# Nanobody design against bis(5'-nucleosyl)-tetraphosphatase

The binder covers a mostly helical surface near the C-terminus of the asymmetrical bis(5'-nucleosyl)-tetraphosphatase from Reduviidae, along with the edge of a nearby strand. Small side chains lie here among longer, charged ones. The structures are modeled, so every effect on binding is a prediction rather than a measurement.

Target sequence: MLTEVRAAGFLLFRRKEHVEFLLLQASYRDHHWSPPKGHVENGEDDLTAAYRETSEEAGINRNQICIQDFKEQLHYSVDGKPKIVSYWLAELIDKDFQVTISHEAQDYKWAEINEACRLAHFPDMQALLTRAYEHLSKK

Starting nanobody (VHH): EVQLVESGGGLVQPGGSLTLSCAASGFTVSSNAMAWYRQAPGKKRELVAFILTSGSTNYMDSVKGRFTISRDNAKNSVYLQMNSLRAEDTAVYYCAALRRSTSGISWGQGTLVTVSS

Co-folded model of the target and the binder:
Amino acid sequence: MLTEVRAAGFLLFRRKEHVEFLLLQASYRDHHWSPPKGHVENGEDDLTAAYRETSEEAGINRNQICIQDFKEQLHYSVDGKPKIVSYWLAELIDKDFQVTISHEAQDYKWAEINEACRLAHFPDMQALLTRAYEHLSKK
Amino acid sequence: EVQLVESGGGLVQPGGSLTLSCAASGFTVSSNAMAWYRQAPGKKRELVAFILTSGSTNYMDSVKGRFTISRDNAKNSVYLQMNSLRAEDTAVYYCAALRRSTSGISWGQGTLVTVSS
Repeated sequence: MLTEVRAAGFLLFRRKEHVEFLLLQASYRDHHWSPPKGHVENGEDDLTAAYRETSEEAGINRNQICIQDFKEQLHYSVDGKPKIVSYWLAELIDKDFQVTISHEAQDYKWAEINEACRLAHFPDMQALLTRAYEHLSKK
Repeated sequence: EVQLVESGGGLVQPGGSLTLSCAASGFTVSSNAMAWYRQAPGKKRELVAFILTSGSTNYMDSVKGRFTISRDNAKNSVYLQMNSLRAEDTAVYYCAALRRSTSGISWGQGTLVTVSS
């Protein structure tokens, strides 16, 4: 049994007619949908990892990402390994910035809250997206 | 202790109506996003509807226009009015509080809704 795995990412949104969250579809196994995220490397803090993984997975650079005052963690297991994922809520500055997915993803979508929750599938991710959405509604 | 107690489930014919209730204790429903989920046999649990602290609501596409989530702050309760019920609505329905705790969700025990002739 391995020790707890740490990952970090962004609940990355843009403002069009409605708030839309970026979700990426994994190219592997169950093809699940999730926000851009990835493993925190040795010596790297979680926020640095979130920036790096968003650039690698979605082609969205740090200068396009405006952090909001919202951070939460999810705790779950993948293949028997406990995992902690830190998420910051962040706005894409240029709402028309072109997403460039990596080979680890097979699709992406900018999704309004209902569709984002449907794609995310897992209740803990749905709850997190809903709380983030509420945060944005209160300014 | 946080507690959510669902009621109102049962057997109903297609086209019929049911009202599900969720009585909350240990926290205030008006201070939390609240939701209804459902889980049909052999399927994964899915989000049906939610209501934000502001009162704003959202619904999965297949239930829009048929289901209404609401809350009564004085009774510390959340409701799901289900109209025009269909066979595919058959499921165990769960009330959930989408709290800011580390776990993120508090669940009720579930109430069974069966839509059948």

Residues are numbered sequentially along each chain, not by an antibody scheme. At the start, the binder's CDR2 sets F50 against target I113 and T130, L52 against Y133 and E134, and T53 against E134. In CDR3, L98 covers target A127 and T130, and R99 makes a backbone hydrogen bond to target R131. Binder I105 joins framework residues Y37 and W107 around target P123. Each round mutates the best design so far and is compared with it.

1. N58->L in CDR2 and T102->I in CDR3 are together predicted to improve binding greatly. Binder N58 only grazes target I113, N114 and Y133, whereas leucine packs against N114. Position 102 gives up its packing on target H75 for a faint contact with R131. Binder K44 also leaves target H121, and binder F50 leaves target I113. A snugger nonpolar side chain at 58 may help, but the mutations are not separated, and the contacts hardly explain so large a gain. Both are carried forward.

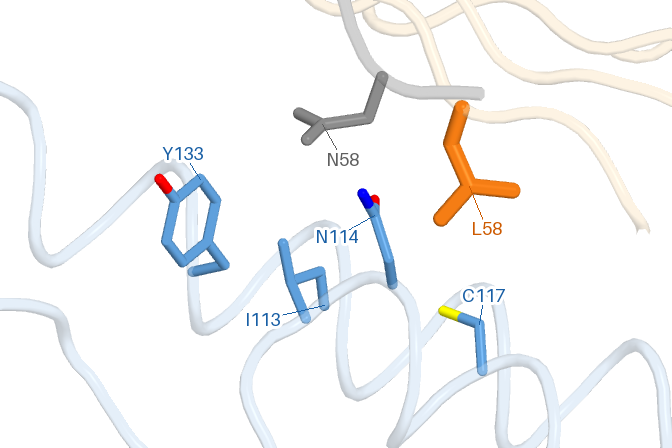
N58->L beside target I113, N114, C117 and Y133, with the old side chain gray, the new one orange and target residues blue. Throughout, dashed lines are the polar contacts of just the one model drawn; the discussion ignores those that don't recur across predictions.

2. With T53->G in CDR2, the nanobody is predicted to bind worse. Threonine holds target E134 through a backbone hydrogen bond, a second hydrogen bond and packing. Glycine keeps only the backbone bond, which suggests that threonine's hydroxyl and bulk are useful against the glutamate. T53 stays.

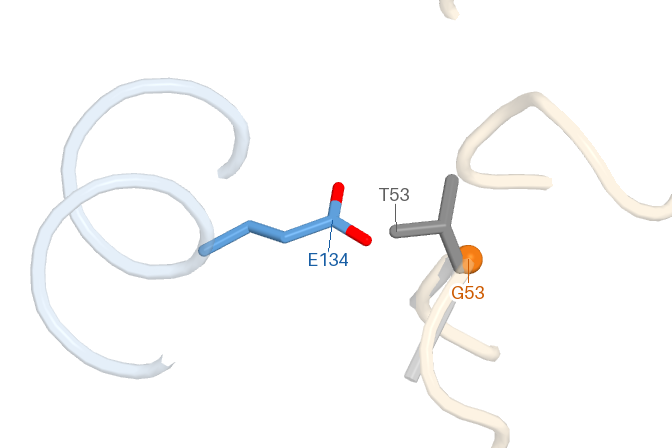
T53->G at target E134, with the old binder laid onto the new pose.

3. The CDR3 pair L98->F and G104->Q is computed to be strongly unfavorable. Beforehand, L98 rests on target A127 and T130, and G104 makes a backbone hydrogen bond to target R131. The variant cannot be placed reliably, so its contacts are unknown. Both mutations add bulk and either could crowd the interface. The pair is dropped.

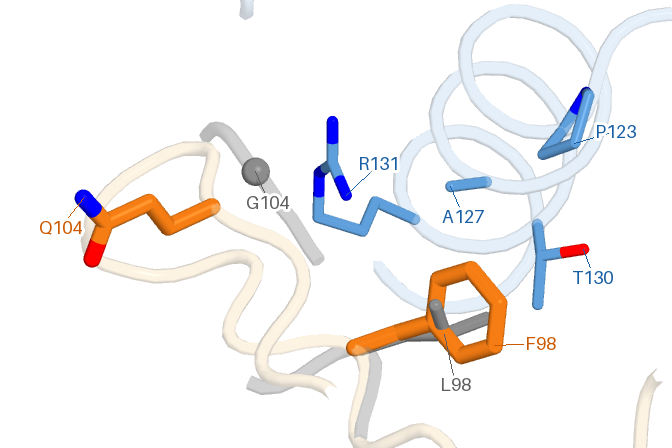
L98->F and G104->Q laid onto the earlier pose, with target P123, A127, T130 and R131.

4. G104->E alone is predicted to be highly deleterious. The glycine's backbone bond to target R131 disappears, and glutamate finds no stable contact, although its charge complements arginine. The loop probably needs glycine's small size or backbone freedom here, which could also account for round 3. G104 is retained.

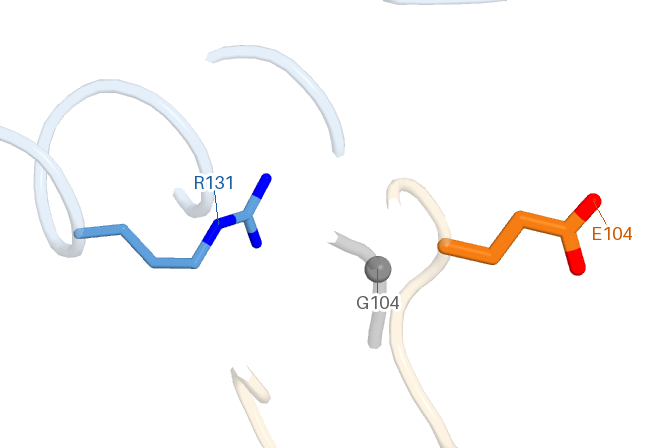
G104->E beside target R131.

5. A design with I102->Y and I105->V, both in CDR3, is predicted to bind better. Where I102 merely brushes target R131, tyrosine packs against target H75. The shorter valine at 105 keeps target P123 but no longer reaches A127. An aromatic ring against the histidine is a plausible source of the gain, though neither mutation is tested alone. This becomes the best design so far.

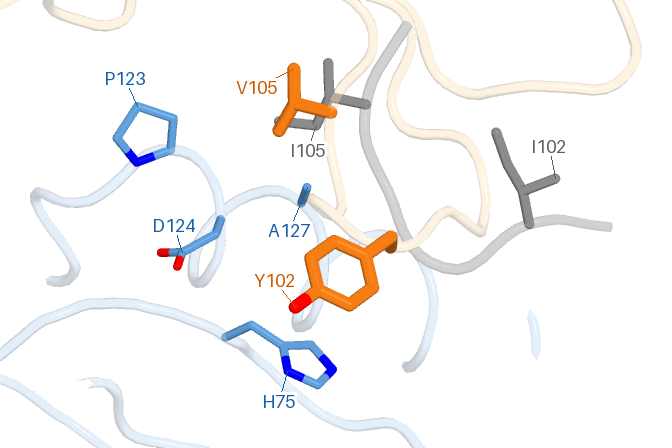
I102->Y and I105->V with target H75, P123, D124 and A127.

6. Y102->L with G104->E is predicted to impair binding severely. Leucine loses the tyrosine's packing on target H75 and only skims R131. Glutamate again has no steady partner, and target R131 loses its backbone bonds from both binder G104 and R99. Given round 4, G104->E may be enough to explain this, leaving the leucine's share unclear. Neither is kept.

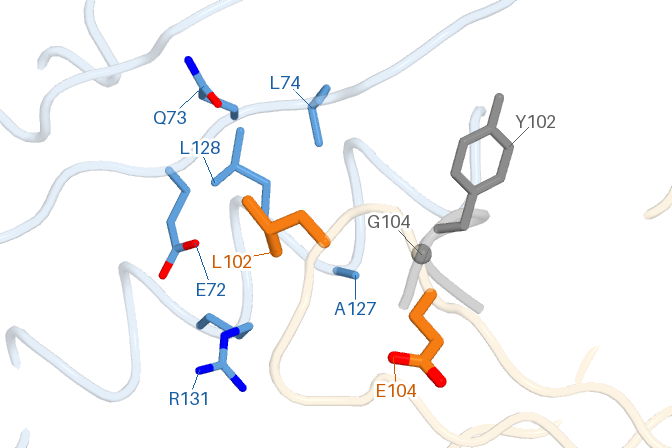
Y102->L and G104->E near target E72, Q73, L74 and R131, with the old binder laid onto the new pose.

7. Combining the reversion L58->N with Y102->E gives a design predicted to bind far worse. The replaced residues pack on target N114 and H75, respectively, and the variant has no dependable placement. A glutamate at 102 removes the ring and might be repelled by target E72, but this round cannot divide the blame. The best design so far is unchanged.

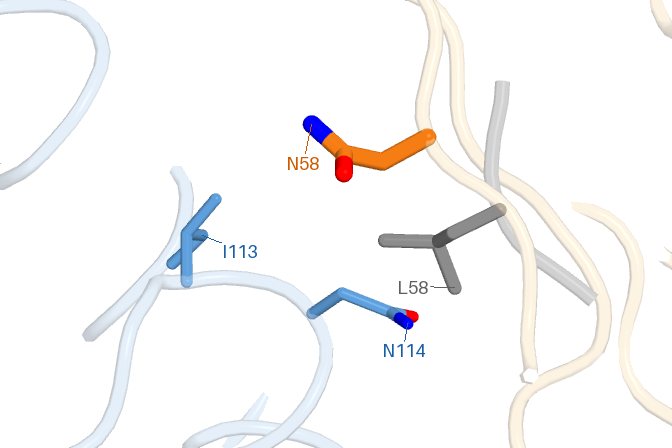
L58->N beside target I113 and N114.

8. R99->Y in CDR3 is computed to be very unfavorable. The backbone hydrogen bond from position 99 to target R131 dwindles to a marginal contact. Tyrosine has the same backbone groups as arginine, so the likely explanation is that its stiff ring shifts the loop. R99 remains.

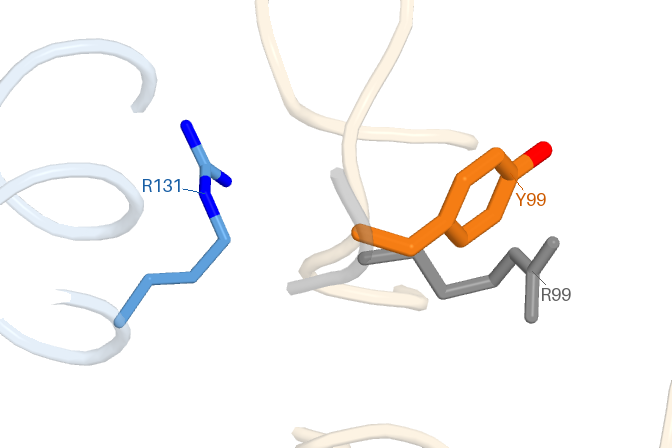
R99->Y beside target R131.

9. T53->S together with Y102->E is predicted to be strongly deleterious. T53 engages target E134 and Y102 lies on target H75 before the change, and no trustworthy arrangement emerges after it. Serine preserves the hydroxyl and is the milder substitution. Suspicion therefore falls on the glutamate, shared with round 7, although serine is not cleared. Both are discarded.

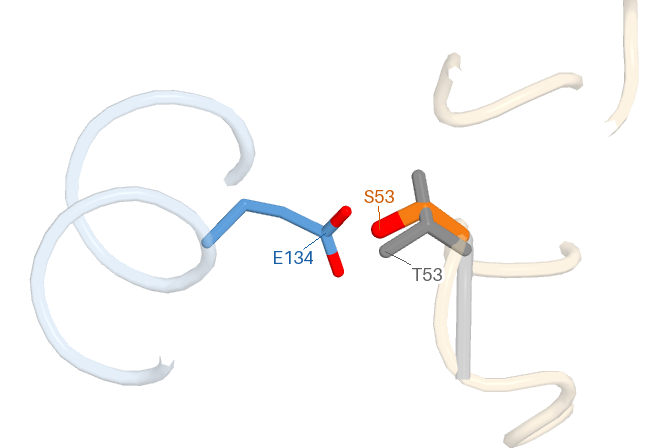
T53->S laid onto the earlier pose, beside target E134.

10. L98->F on its own is predicted to be beneficial. Phenylalanine covers the same target residues as leucine, A127 and T130, whose short side chains plausibly leave room for a broad ring. Other CDR3 contacts rearrange. Binder Y102 leaves target H75 and takes over from R99 in making a backbone bond to target R131, while binder R100 loses a salt bridge to target E72. The result points to G104->Q as the problem in round 3, though the surrounding sequence differs. F98 is carried forward.

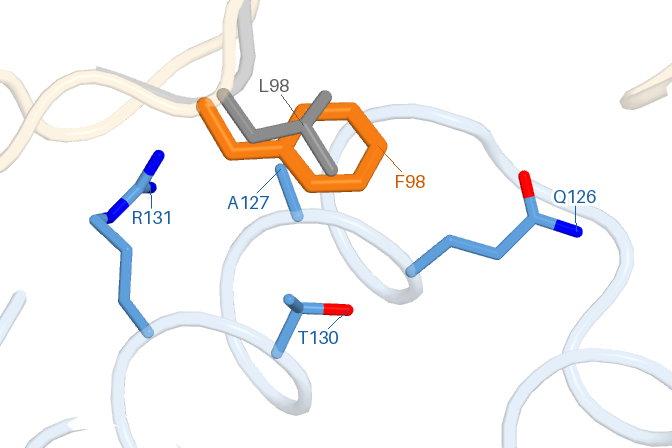
L98->F among target Q126, A127, T130 and R131.

11. After R99->Y and R100->Q in CDR3, the nanobody is predicted to bind much worse. Position 99 scarcely contacts target R131 in either form. R100 lies against the like-charged target K138, whereas glutamine packs on R131, and binder Y102 loses its backbone bond to that arginine. Any relief of repulsion seems outweighed by a disturbed loop, perhaps caused by Y99 as in round 8. Both arginines stay.

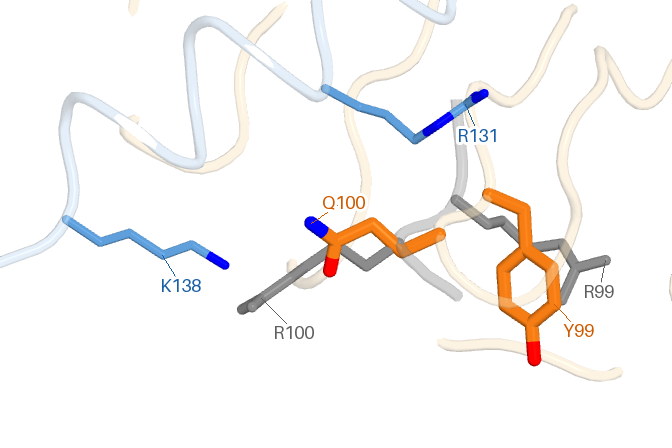
R99->Y and R100->Q with target R131 and K138.

12. The neighboring mutations Y102->L and S103->G are computed to be highly unfavorable. In the best design so far, Y102 bonds to target R131, while S103 packs on target E72 and hydrogen-bonds to the backbone of Q73. The variant's position is too uncertain to assign contacts. Losing the serine hydroxyl and loosening the loop may release it from the strand, but the leucine could also contribute. Neither is adopted.

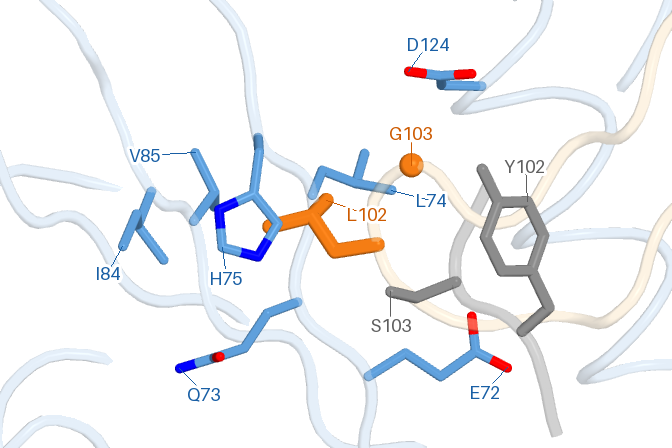
Y102->L and S103->G laid onto the earlier pose, near target E72, Q73, L74 and H75.

13. Two reversions, L58->N and F98->L, are predicted to impair binding. Position 58 still packs on target N114, and position 98 on target A127 and T130. Binder Y102 loses its bond to target R131, framework M60 and K64 move off target R118, and binder F50 regains target I113. Round 10 suggests that removing the ring is part of the cost, and L58 and F98 are kept. This variant differs from that of round 7 only in having tyrosine rather than glutamate at 102, yet it can be placed on the target, which further implicates the glutamate.

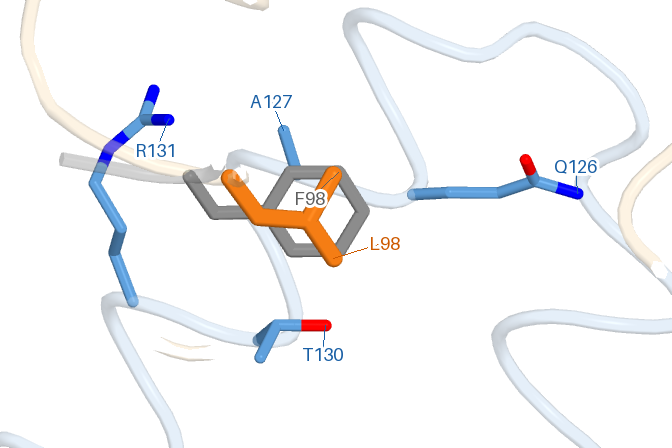
F98->L among target Q126, A127, T130 and R131.

14. R100->G plus S103->A is predicted to be severely deleterious. Glycine leaves target K138 and only grazes E72 and R131. Alanine, lacking a hydroxyl, loses the serine's hold on target E72 and Q73 and just brushes D124. The bond from binder Y102 to target R131 also goes. Like charges are separated at binder positions 100 and 64, but lost anchoring and a more flexible loop probably matter more. The pair is rejected.

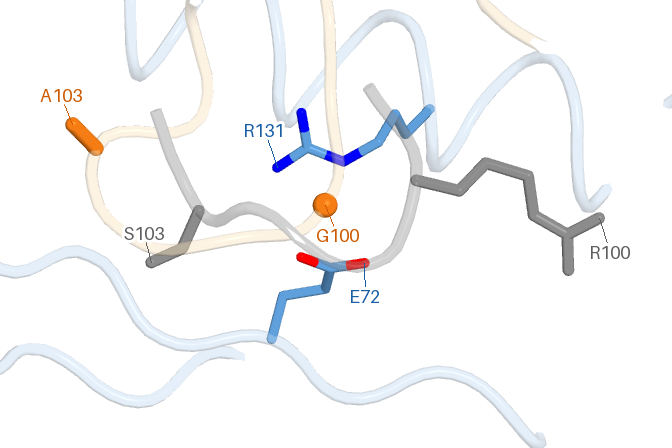
R100->G and S103->A near target E72 and R131, with the old binder laid onto the new pose.

15. With F50->E in CDR2 and V105->Y in CDR3, the design is predicted to bind far worse. F50 sits on target C117 and V105 on target P123, and the variant yields no reliable complex. Burying a charge at 50 or crowding the proline with a large ring could each be responsible. Neither mutation is kept.

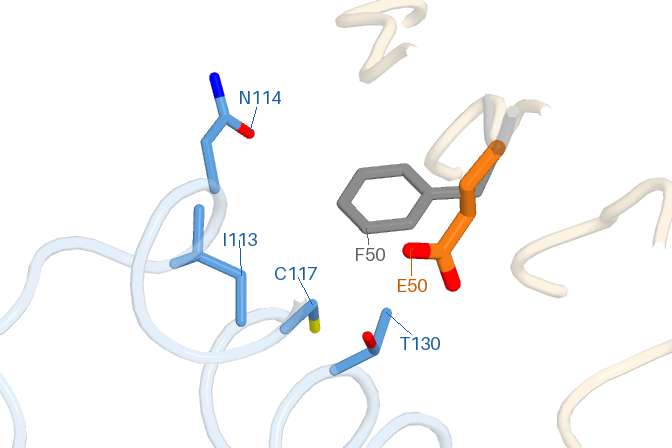
F50->E laid onto the earlier pose, with target I113, N114, C117 and T130.

The best design overall comes from round 10 and carries N58->L, L98->F, T102->Y and I105->V relative to the start. It is predicted to bind far better than the starting nanobody, and its interface is modeled with confidence.

Final sequence: EVQLVESGGGLVQPGGSLTLSCAASGFTVSSNAMAWYRQAPGKKRELVAFILTSGSTLYMDSVKGRFTISRDNAKNSVYLQMNSLRAEDTAVYYCAAFRRSYSGVSWGQGTLVTVSS

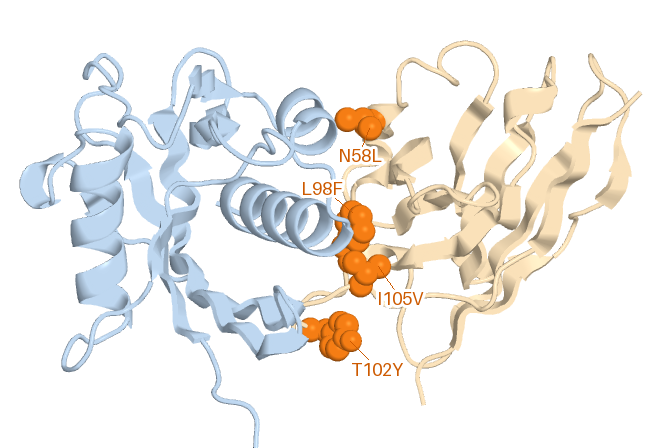
The final complex, with the target pale blue, the binder pale orange and side chains that differ from the start as orange spheres.

On the target's helices, the predictions favor nonpolar packing. The clearest case is phenylalanine at binder position 98, over target A127 and T130. Binder F50 covers target C117, L52 covers Y133 and E134, and L58 covers N114, while binder Y37, V105 and W107 surround target P123. L58 and V105 are supported only by paired mutations, and L52, Y37 and W107 only by their contacts.

The predictions also favor a few polar anchors: binder T53 on target E134, binder S103 on the strand at E72 and Q73, and a CDR3 with R99, Y102 and G104 that presents its backbone to target R131. They argue against enlarging G104, removing the side chain at 53 or putting tyrosine at 99, and probably against glutamate at 102 or stripping the hydroxyl from 103. Preserving the shape of CDR3 appears to count for more than matching nearby charges.